User: Here is the target, a DUF427 domain-containing protein from Pseudomonadota: MSKSPGHQQWPEHKVQEQHLDQRVQVEINDEVVTESNDVIKVDEDHCPSRYYFPRSDVRMDKLEQSPATTKCPFKGAAHYYHLNLGDKKFEDAVWTYEEPYEEHRELKDRLAFYDDKFPDIHIELGYQE

And here is the starting binder, a nanobody numbered sequentially along its chain: QVQLVESGGGSVQAGGSLRLSCAASGQTSPLFILGWFRQAPGKEREGVAALNSFDGSTYYADSVKGRFTVSLDNAKNTVYLQMNSLKPEDTALYYCAANYNYYADPLSADEYKYWGQGTQVTVSA

In silico complex, binder last:
């Protein structure tokens, strides 16, 4: 398996994927907007934990494509969506890797939420109402 | 612990130039986004310029495009801001900032975890 460009330069930088065996929910203002039993948790050195949801479990009708892109030396190019809920718009609050580097190919097309930037976005593990 | 130390600030007349430096140390992974921010009295901190050290991409606020240039010396772990054709409205406290990654907007302060203490730039009419 080929290493990402970042990992080739910094082999001690960890990006660990864990397939969760529990339900994960994304709540915004007490409304559940995403729920999945097929979530990959990513723990990356110096970064908050991120939760990657399959698109089939996400309210895609709430997402508006953004021109924003970023490049991660470990995961690849990220593309962004705005999240629209009622009158609120969370700009660039959701991202995806359409062509992640080989070592992180399991993240392909999954969606992650920017919950540390937007305090109204809550991610809850094992949530049951 | 990541430390960022700015230098090169000072006073200059309008139309003049200054070069700011920011030395980075203490990182345990690559700092892949490096940025310059500024804050004038009574105003919000605003992004000025940023550089992705991985691919060399640069980003500029519209107000400084064509006048300011951000660059990086990897060997010295030092990012520079060359400021030409300075105007009185460029007067501000300038901050260096960095993160191990960023997600959407390299000119948004929310994308940066590590900050220097700032260096003052004063441009006289």
């Amino acid at each position: 398996m080929s290493k990402s460009p970042g990992h080739q330069q910094w082999p001690e930088h960890k990006v660990q994927e864990q397939h969760l065996d529990q339900r994960v929910q994304v709540e915004i203002n007490d409304e559940v907007v995403t729920e999945s039993n097929d979530v990959i948790k990513v723990d990356e050195d110096h970064c908050p934990s991120r939760y990657y949801f399959p698109r089939s479990d996400v309210r895609m009708d709430k997402l508006e494509q953004s021109p924003a892109t970023t490049k991660c030396p470990f995961k690849g190019a990220a593309h962004y969506y705005h999240l629209n809920l009622g009158d609120k718009k969370f700009e660039d609050a959701v991202w995806t890797y359409e062509e992640p580097y080989e070592e992180h190919r399991e993240l392909k097309d999954r969606l992650a939420f920017y919950d540390d930037k937007f305090p109204d976005i809550h991610i809850e593990l094992g949530y049951q109402e | 612990q990541v430390q960022l130390v700015e230098s090169g600030g000072g006073s200059v007349q309008a139309g003049g130039s200054l070069r700011l430096s920011c030395a980075a140390s203490g990182q345990t992974s690559p700092l892949f986004i490096l940025g310059w921010f500024r804050q004038a009295p009574g105003k919000e901190r605003e992004g000025v310029a940023a550089l992705n050290s991985f691919d060399g991409s640069t980003y500029y606020a519209d107000s400084v495009k064509g006048r300011f240039t951000v660059s990086l010396d990897n060997a010295k772990n030092t990012v520079y801001l060359q400021m030409n054709s300075l105007k009185p409205e460029d007067t501000a406290l300038y901050y260096c900032a960095a993160n191990y990654n960023y997600y959407a907007d390299p000119l948004s302060a929310d994308e940066y975890k590590y900050w220097g203490q700032g260096t003052q730039v004063t441009v006289s009419a």

Where do they meet?

Advisor: All the structures and outcomes discussed here come from computation, and none from experiment. The site is built largely from target loops and strands. In the binder's CDR1 loop, Thr28 and Ser29 hydrogen-bond to target His46, Ser29 also bonds to target His13, and Pro30 rests on target Trp10. Binder Phe32 and CDR2's Phe54 lie against target Pro73, while binder Asp55 forms a salt bridge with target Lys71. CDR3 reaches across target His46, Thr70, Tyr80, Asp92, Tyr114 and Lys117.

User: What's the verdict on mutating binder serine 29 to isoleucine?

Advisor: Indifferent: no real change in predicted binding. Serine's hydroxyl bonds to target His13 and His46, whereas isoleucine cannot hydrogen-bond through its side chain and only grazes target Trp10. Binder Phe32 gains packing on that tryptophan, which may offset the loss. The starting design remains the baseline.

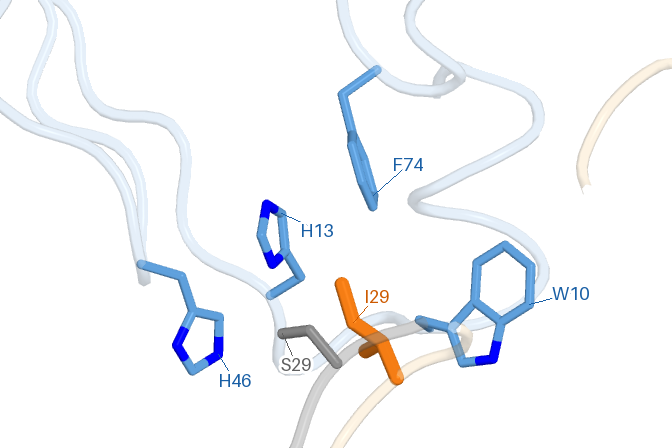
Serine 29 to isoleucine near target Trp10, His13 and His46, with the old side chain gray, the new one orange and target residues blue. Here and below, any dashes link polar atoms that lie close in one sampled model; the text goes by what most predictions agree on, which may be fewer bonds.

User: How would binding shift with serine 29 to arginine?

Advisor: It is predicted to weaken, so the baseline stays. This variant cannot be placed on the target with confidence, leaving no new contacts to interpret. A long, charged side chain may be hard to accommodate where serine sits against target His13 and His46.

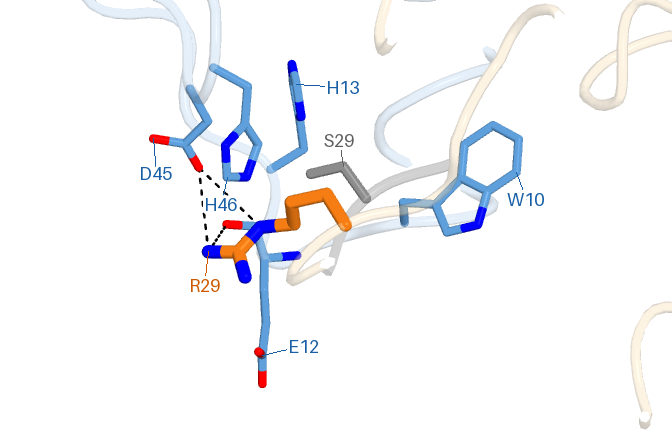
Serine 29 to arginine, with target Trp10, His13, Asp45 and His46.

User: Does threonine 28 to asparagine, together with tyrosine 102 to asparagine, weaken the interaction?

Advisor: No, the modelled interaction is essentially unaffected. Binder Asn28, polar like threonine, keeps the hydrogen bond to target His46. In CDR3, Asn102 only brushes target Thr70, where tyrosine packs. Binder Tyr103 loses several packing contacts, while binder Phe32 and Asn101 gain target Cys72 and Cys47, respectively. These changes may balance, and neither mutation is kept.

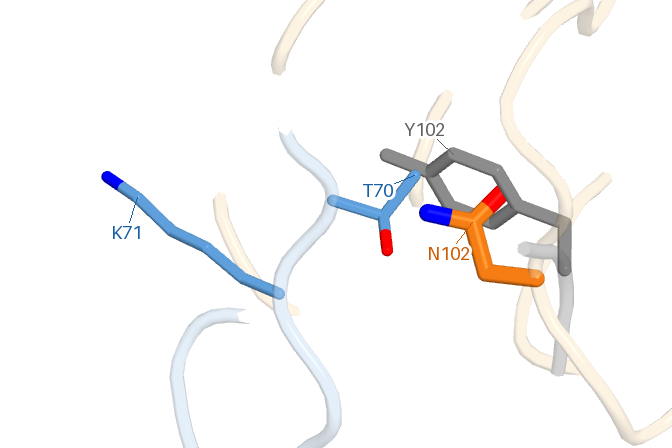
Tyrosine 102 to asparagine, with target Thr70 and Lys71.

User: What's the verdict on proline 30 to valine with glutamate 111 to tyrosine?

Advisor: Unfavorable: weaker predicted binding, and both are dropped. In the baseline, binder Pro30 packs on target Trp10, and CDR3's Glu111 bonds to target Tyr114 and pairs with target Lys117. The variant removes a rigid ring and a negative charge together. Its binding arrangement is too uncertain to interpret, and either mutation could be responsible.

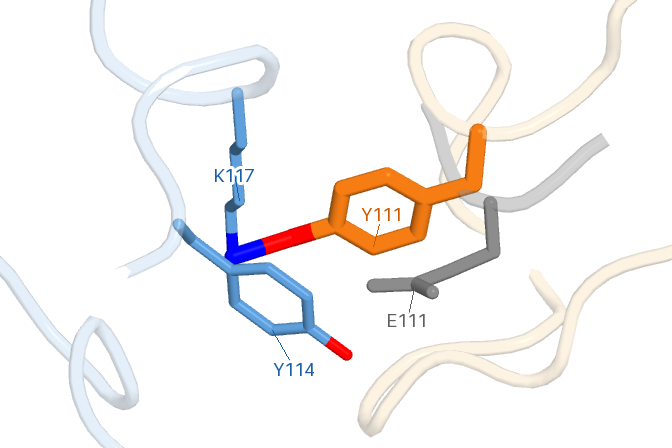
Glutamate 111 to tyrosine, with target Tyr114 and Lys117.

User: How would binding respond to alanine 104 to proline?

Advisor: It would probably strengthen, and this variant becomes the baseline. Alanine, in CDR3, packs on target Tyr80 and Asp92 and makes a backbone hydrogen bond to Tyr80. Proline loses that bond but keeps the packing and adds target Thr70. Binder Tyr103 also gives up its backbone bonds to target Thr70 and Tyr80. The ring's extra surface and a stiffer loop plausibly outweigh those losses.

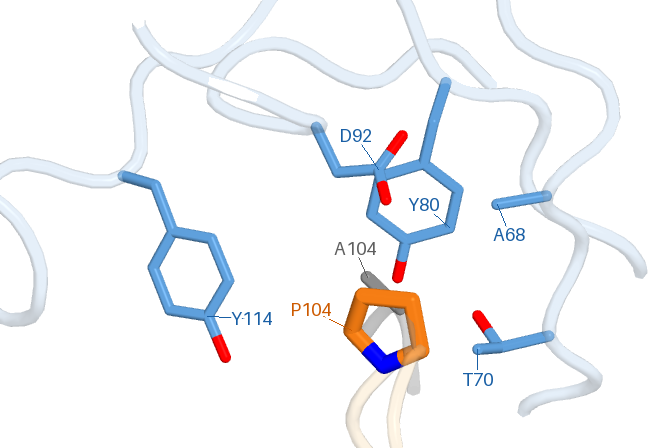
Alanine 104 to proline, with target Ala68, Thr70, Tyr80 and Asp92.

User: Does asparagine 52 to aspartate, plus tyrosine 100 to histidine, weaken the interaction?

Advisor: Yes, it is predicted to, and neither is kept. CDR2's Asn52 lightly touches target Lys71, but aspartate finds no lasting contact, despite its complementary charge. CDR3's His100 packs on target His46 just as tyrosine does. These small differences do not explain the decline or show which mutation causes it.

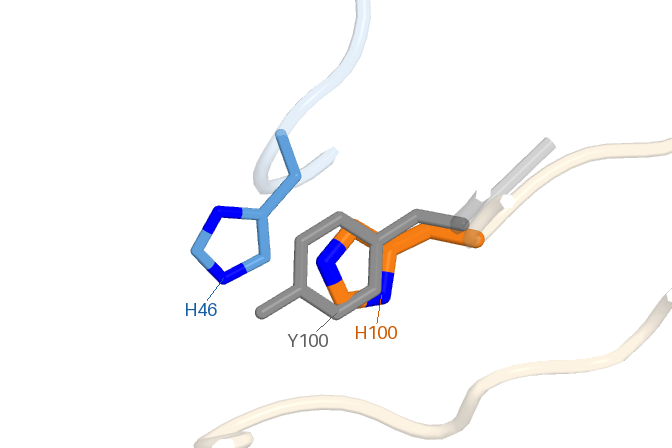
Tyrosine 100 to histidine, with target His46.

User: What's the verdict on phenylalanine 32 to leucine with tyrosine 103 to histidine?

Advisor: Favorable: much stronger predicted binding, and both enter the baseline. Binder Leu32 keeps phenylalanine's packing on target Pro73 but loses target Phe74. Binder Tyr103 packs only on target Tyr114 in the previous baseline, whereas histidine also packs on target Tyr80 and Asp92 and hydrogen-bonds to target Lys117 and the Asp92 backbone. A compact ring that can both donate and accept hydrogen bonds seems suited to this mixed aromatic and charged patch. Binder Phe54 also gains target Cys72, and binder Pro104 gains target Ala68. The improvement belongs to the pair, since neither mutation is seen alone.

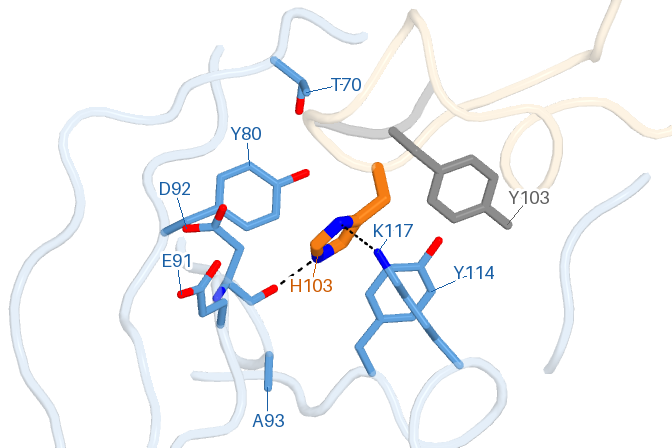
Tyrosine 103 to histidine, with target Tyr80, Asp92, Tyr114 and Lys117.

User: How would binding shift with histidine 103 to glutamine?

Advisor: It would likely weaken, so histidine stays. Glutamine hydrogen-bonds to target Tyr114 but loses histidine's packing and its bonds to target Asp92 and Lys117. Binder Pro104 also loses target Ala68. Polarity alone appears insufficient here, and the flat ring probably helps position the bonding atoms.

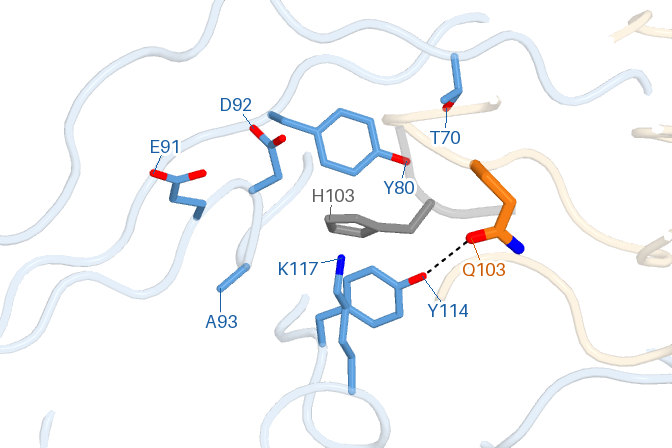
Histidine 103 to glutamine, with target Tyr80, Asp92, Tyr114 and Lys117.

User: Does tyrosine 100 to asparagine weaken the interaction?

Advisor: No, predicted binding is about the same, and the baseline is unchanged. Asparagine still packs on target His46, so that contact seems not to need an aromatic ring. Binder Ser29 loses its bond to that histidine, while binder Lys113 gains one to its backbone and binder Glu111 gains one to target Tyr114.

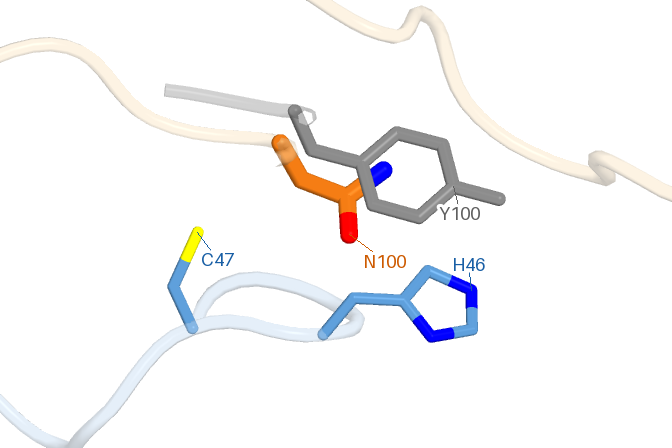
Tyrosine 100 to asparagine, with target His46 and Cys47.

User: What's the verdict on threonine 28 to valine?

Advisor: Unfavorable: weaker computed binding, so threonine stays. Valine has a similar shape but lacks the hydroxyl, and the bond to target His46 goes with nothing in its place. The binder shifts on the target, and its Ser29 loses both target His13 and His46. New contacts, including binder Pro30 on target His13, apparently fail to compensate. Since asparagine keeps the bond in the earlier paired variant, a polar group at 28 probably helps anchor CDR1.

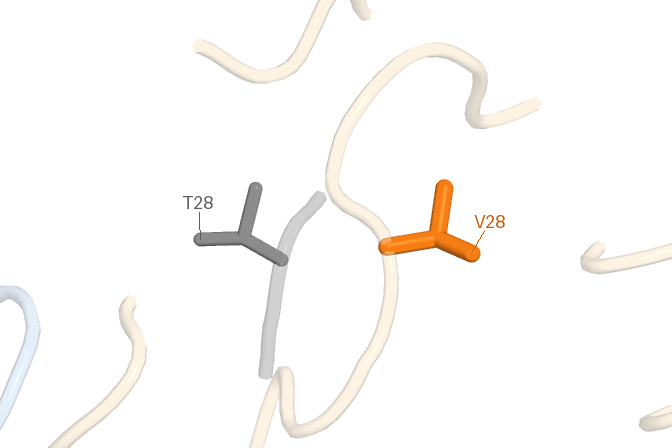
Threonine 28 to valine, with the old binder laid onto the new pose and no target residue near enough to draw.

User: How would binding change with serine 29 to leucine and asparagine 52 to tyrosine?

Advisor: It is expected to weaken sharply, and both are dropped. Binder Leu29 packs on target His46 in place of serine's bonds to both histidines. Binder Tyr52 loses asparagine's light touch on target Lys71. Nearby, binder Phe54 loses target Cys72, and binder Asp55 stops packing on target Lys71. The bulky tyrosine may disturb CDR2, and the neutral isoleucine variant suggests that losing serine's bonds is not the whole story, but the two effects cannot be separated.

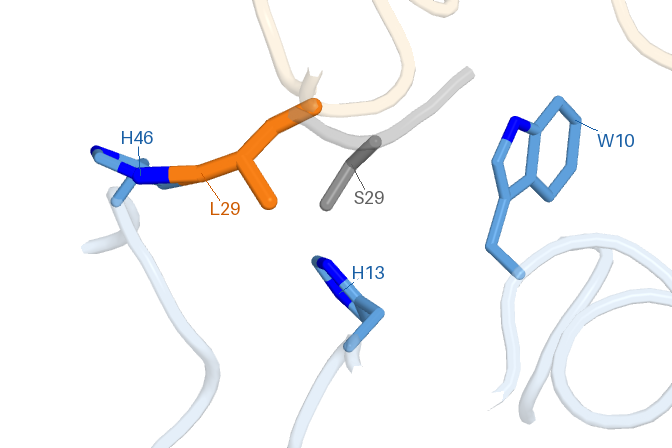
Serine 29 to leucine, with target Trp10, His13 and His46.

User: Does phenylalanine 54 to leucine weaken the interaction?

Advisor: Yes, the predicted loss is large, so phenylalanine stays. Its ring spans target Pro5, Cys72 and Pro73. Leucine keeps Pro73 and touches target Lys71, but loses the other contacts. Over in CDR3, binder His103 gains target Trp95 but loses hold of target Asp92. Aromatic faces pack well against proline rings, and this one may help seat the whole binder.

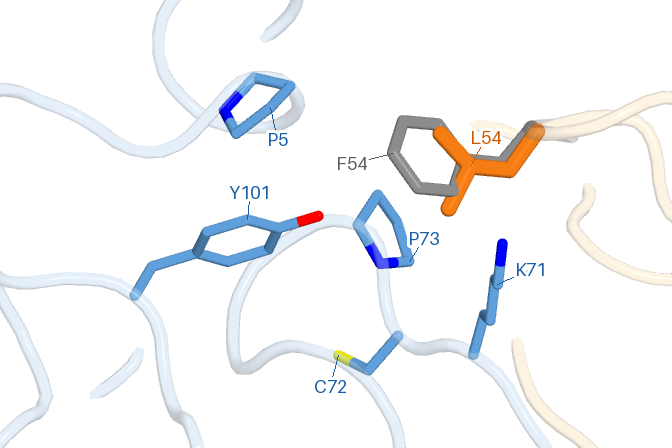
Phenylalanine 54 to leucine, with target Pro5, Lys71, Cys72 and Pro73.

User: What's the verdict on serine 29 to glutamine with glutamate 111 to phenylalanine?

Advisor: Strongly unfavorable: much weaker predicted binding, and neither is kept. No reliable arrangement of the complex emerges. The variant lengthens the binder side chain beside target His13 and His46 and puts an uncharged ring in place of the partner of target Lys117. Crowding at either spot is possible, but unproven.

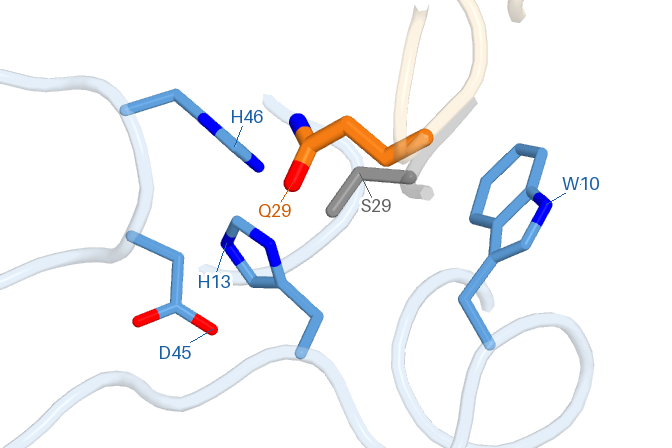
Serine 29 to glutamine, with target Trp10, His13, Asp45 and His46.

User: How would binding shift with proline 106 to threonine?

Advisor: It would probably strengthen, and this variant becomes the baseline. Neither residue at this CDR3 position makes sustained contact with the target. However, binder Tyr102 gains a hydrogen bond to the backbone of target Lys71, and binder His103 gains packing on target Lys117. The effect looks indirect: removing proline's backbone constraint may let the loop settle more closely.

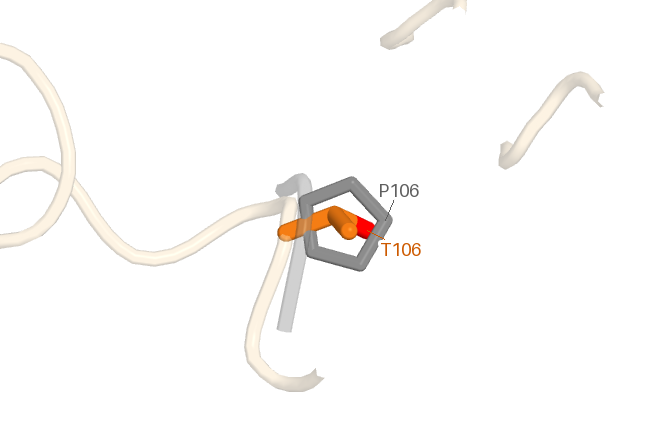
Proline 106 to threonine, with no target residue close enough to be shown.

User: Does tyrosine 100 to arginine weaken the interaction?

Advisor: Yes, the modelled interaction weakens, so tyrosine stays. Arginine keeps the packing on target His46 and extends to target His13 and Cys47. Yet binder Ser29 loses its bond to target His46, and binder Asn52 loses one to the backbone of target Lys71. The Ser29 bond also disappears in the neutral Asn100 variant, so it is unlikely to be the sole cause. Arginine's length or charge may suit this histidine-rich corner poorly.

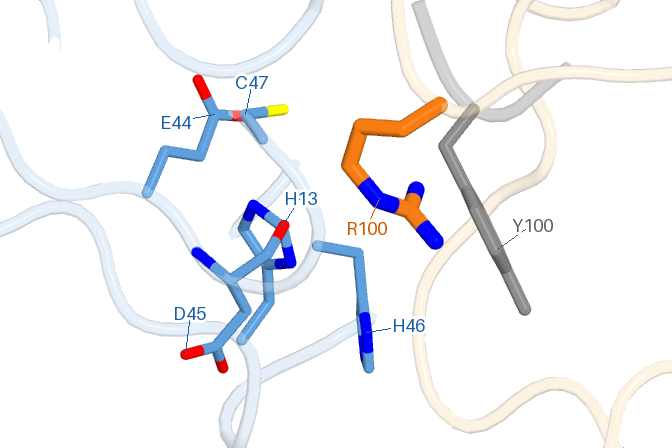
Tyrosine 100 to arginine, with target His13, His46 and Cys47.

User: What's the verdict on tyrosine 102 to methionine?

Advisor: Indifferent: predicted binding hardly moves, and the baseline stands. Methionine preserves the packing on target Thr70 but loses the hydrogen bonds to target Lys71 and Tyr114. Binder Asp55 loses its salt bridge with target Lys71, while binder Asp110 gains one with target Lys117 and binder Glu111 bonds to target Tyr114. These exchanges may cancel out.

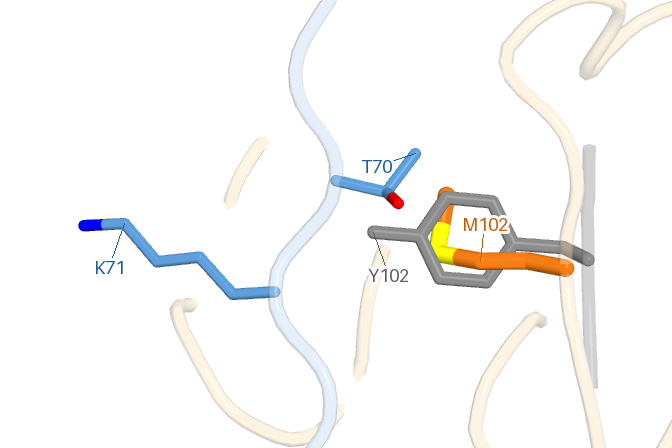
Tyrosine 102 to methionine, with target Thr70 and Lys71.

User: How would binding respond to glutamate 111 to glycine?

Advisor: It would probably not shift, and the mutation is not adopted. Glycine gives up the salt bridge with target Lys117, but neighboring binder Asp110 takes it over, which may explain the tolerance. Binder Asn52 also loses its bond to the backbone of target Lys71. Lost charge at 111 therefore seems insufficient to explain the earlier variants with aromatic residues there.

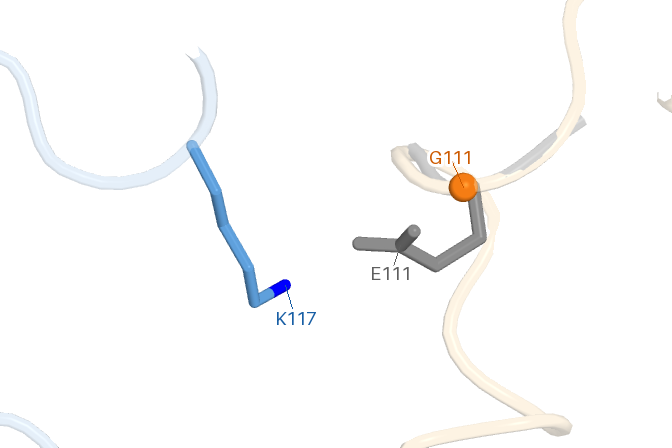
Glutamate 111 to glycine, with target Lys117.

User: Which design is best overall?

Advisor: The one carrying phenylalanine 32 to leucine, tyrosine 103 to histidine, alanine 104 to proline and proline 106 to threonine. It is predicted to bind far better than the start, with a confidently modelled interface.

Its sequence is: QVQLVESGGGSVQAGGSLRLSCAASGQTSPLLILGWFRQAPGKEREGVAALNSFDGSTYYADSVKGRFTVSLDNAKNTVYLQMNSLKPEDTALYYCAANYNYHPDTLSADEYKYWGQGTQVTVSA

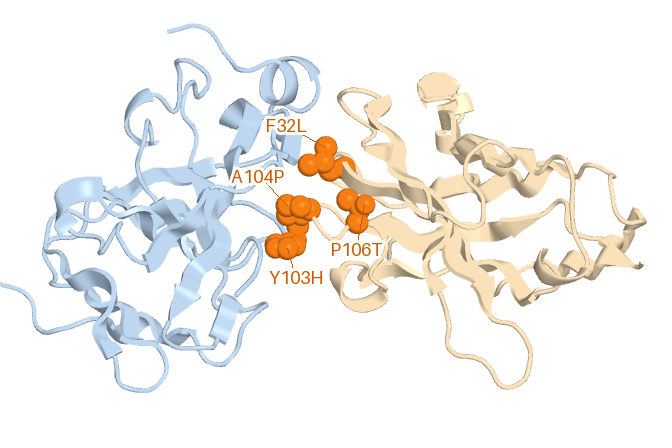
The whole final complex, with the target pale blue, the binder pale orange and side chains that differ from the start as orange spheres.

User: What does this target want from a binder?

Advisor: The predictions favor an aromatic ring at binder position 54, covering target Pro5, Cys72 and Pro73, with leucine at 32, introduced alongside His103, also on that last proline. In CDR3 they favor histidine at 103, packing and hydrogen-bonding among target Asp92, Tyr114 and Lys117, and proline at 104 against target Thr70 and Tyr80. Threonine is preferred to proline at 106, away from the contact surface. CDR1 appears to need a hydrogen-bonding side chain at 28 for target His46, and serine at 29 is unsurpassed, though isoleucine is tolerated.

There is some freedom at binder positions 100, 102 and 111, which accept asparagine, methionine and glycine, respectively, in separate variants. The predictions argue against valine at 28, arginine at 29 or 100, leucine at 54 and glutamine at 103. Replacing Pro30 or Asn52, or placing leucine or glutamine at 29 or an aromatic ring at 111, also calls for caution, although that evidence comes only from paired mutations.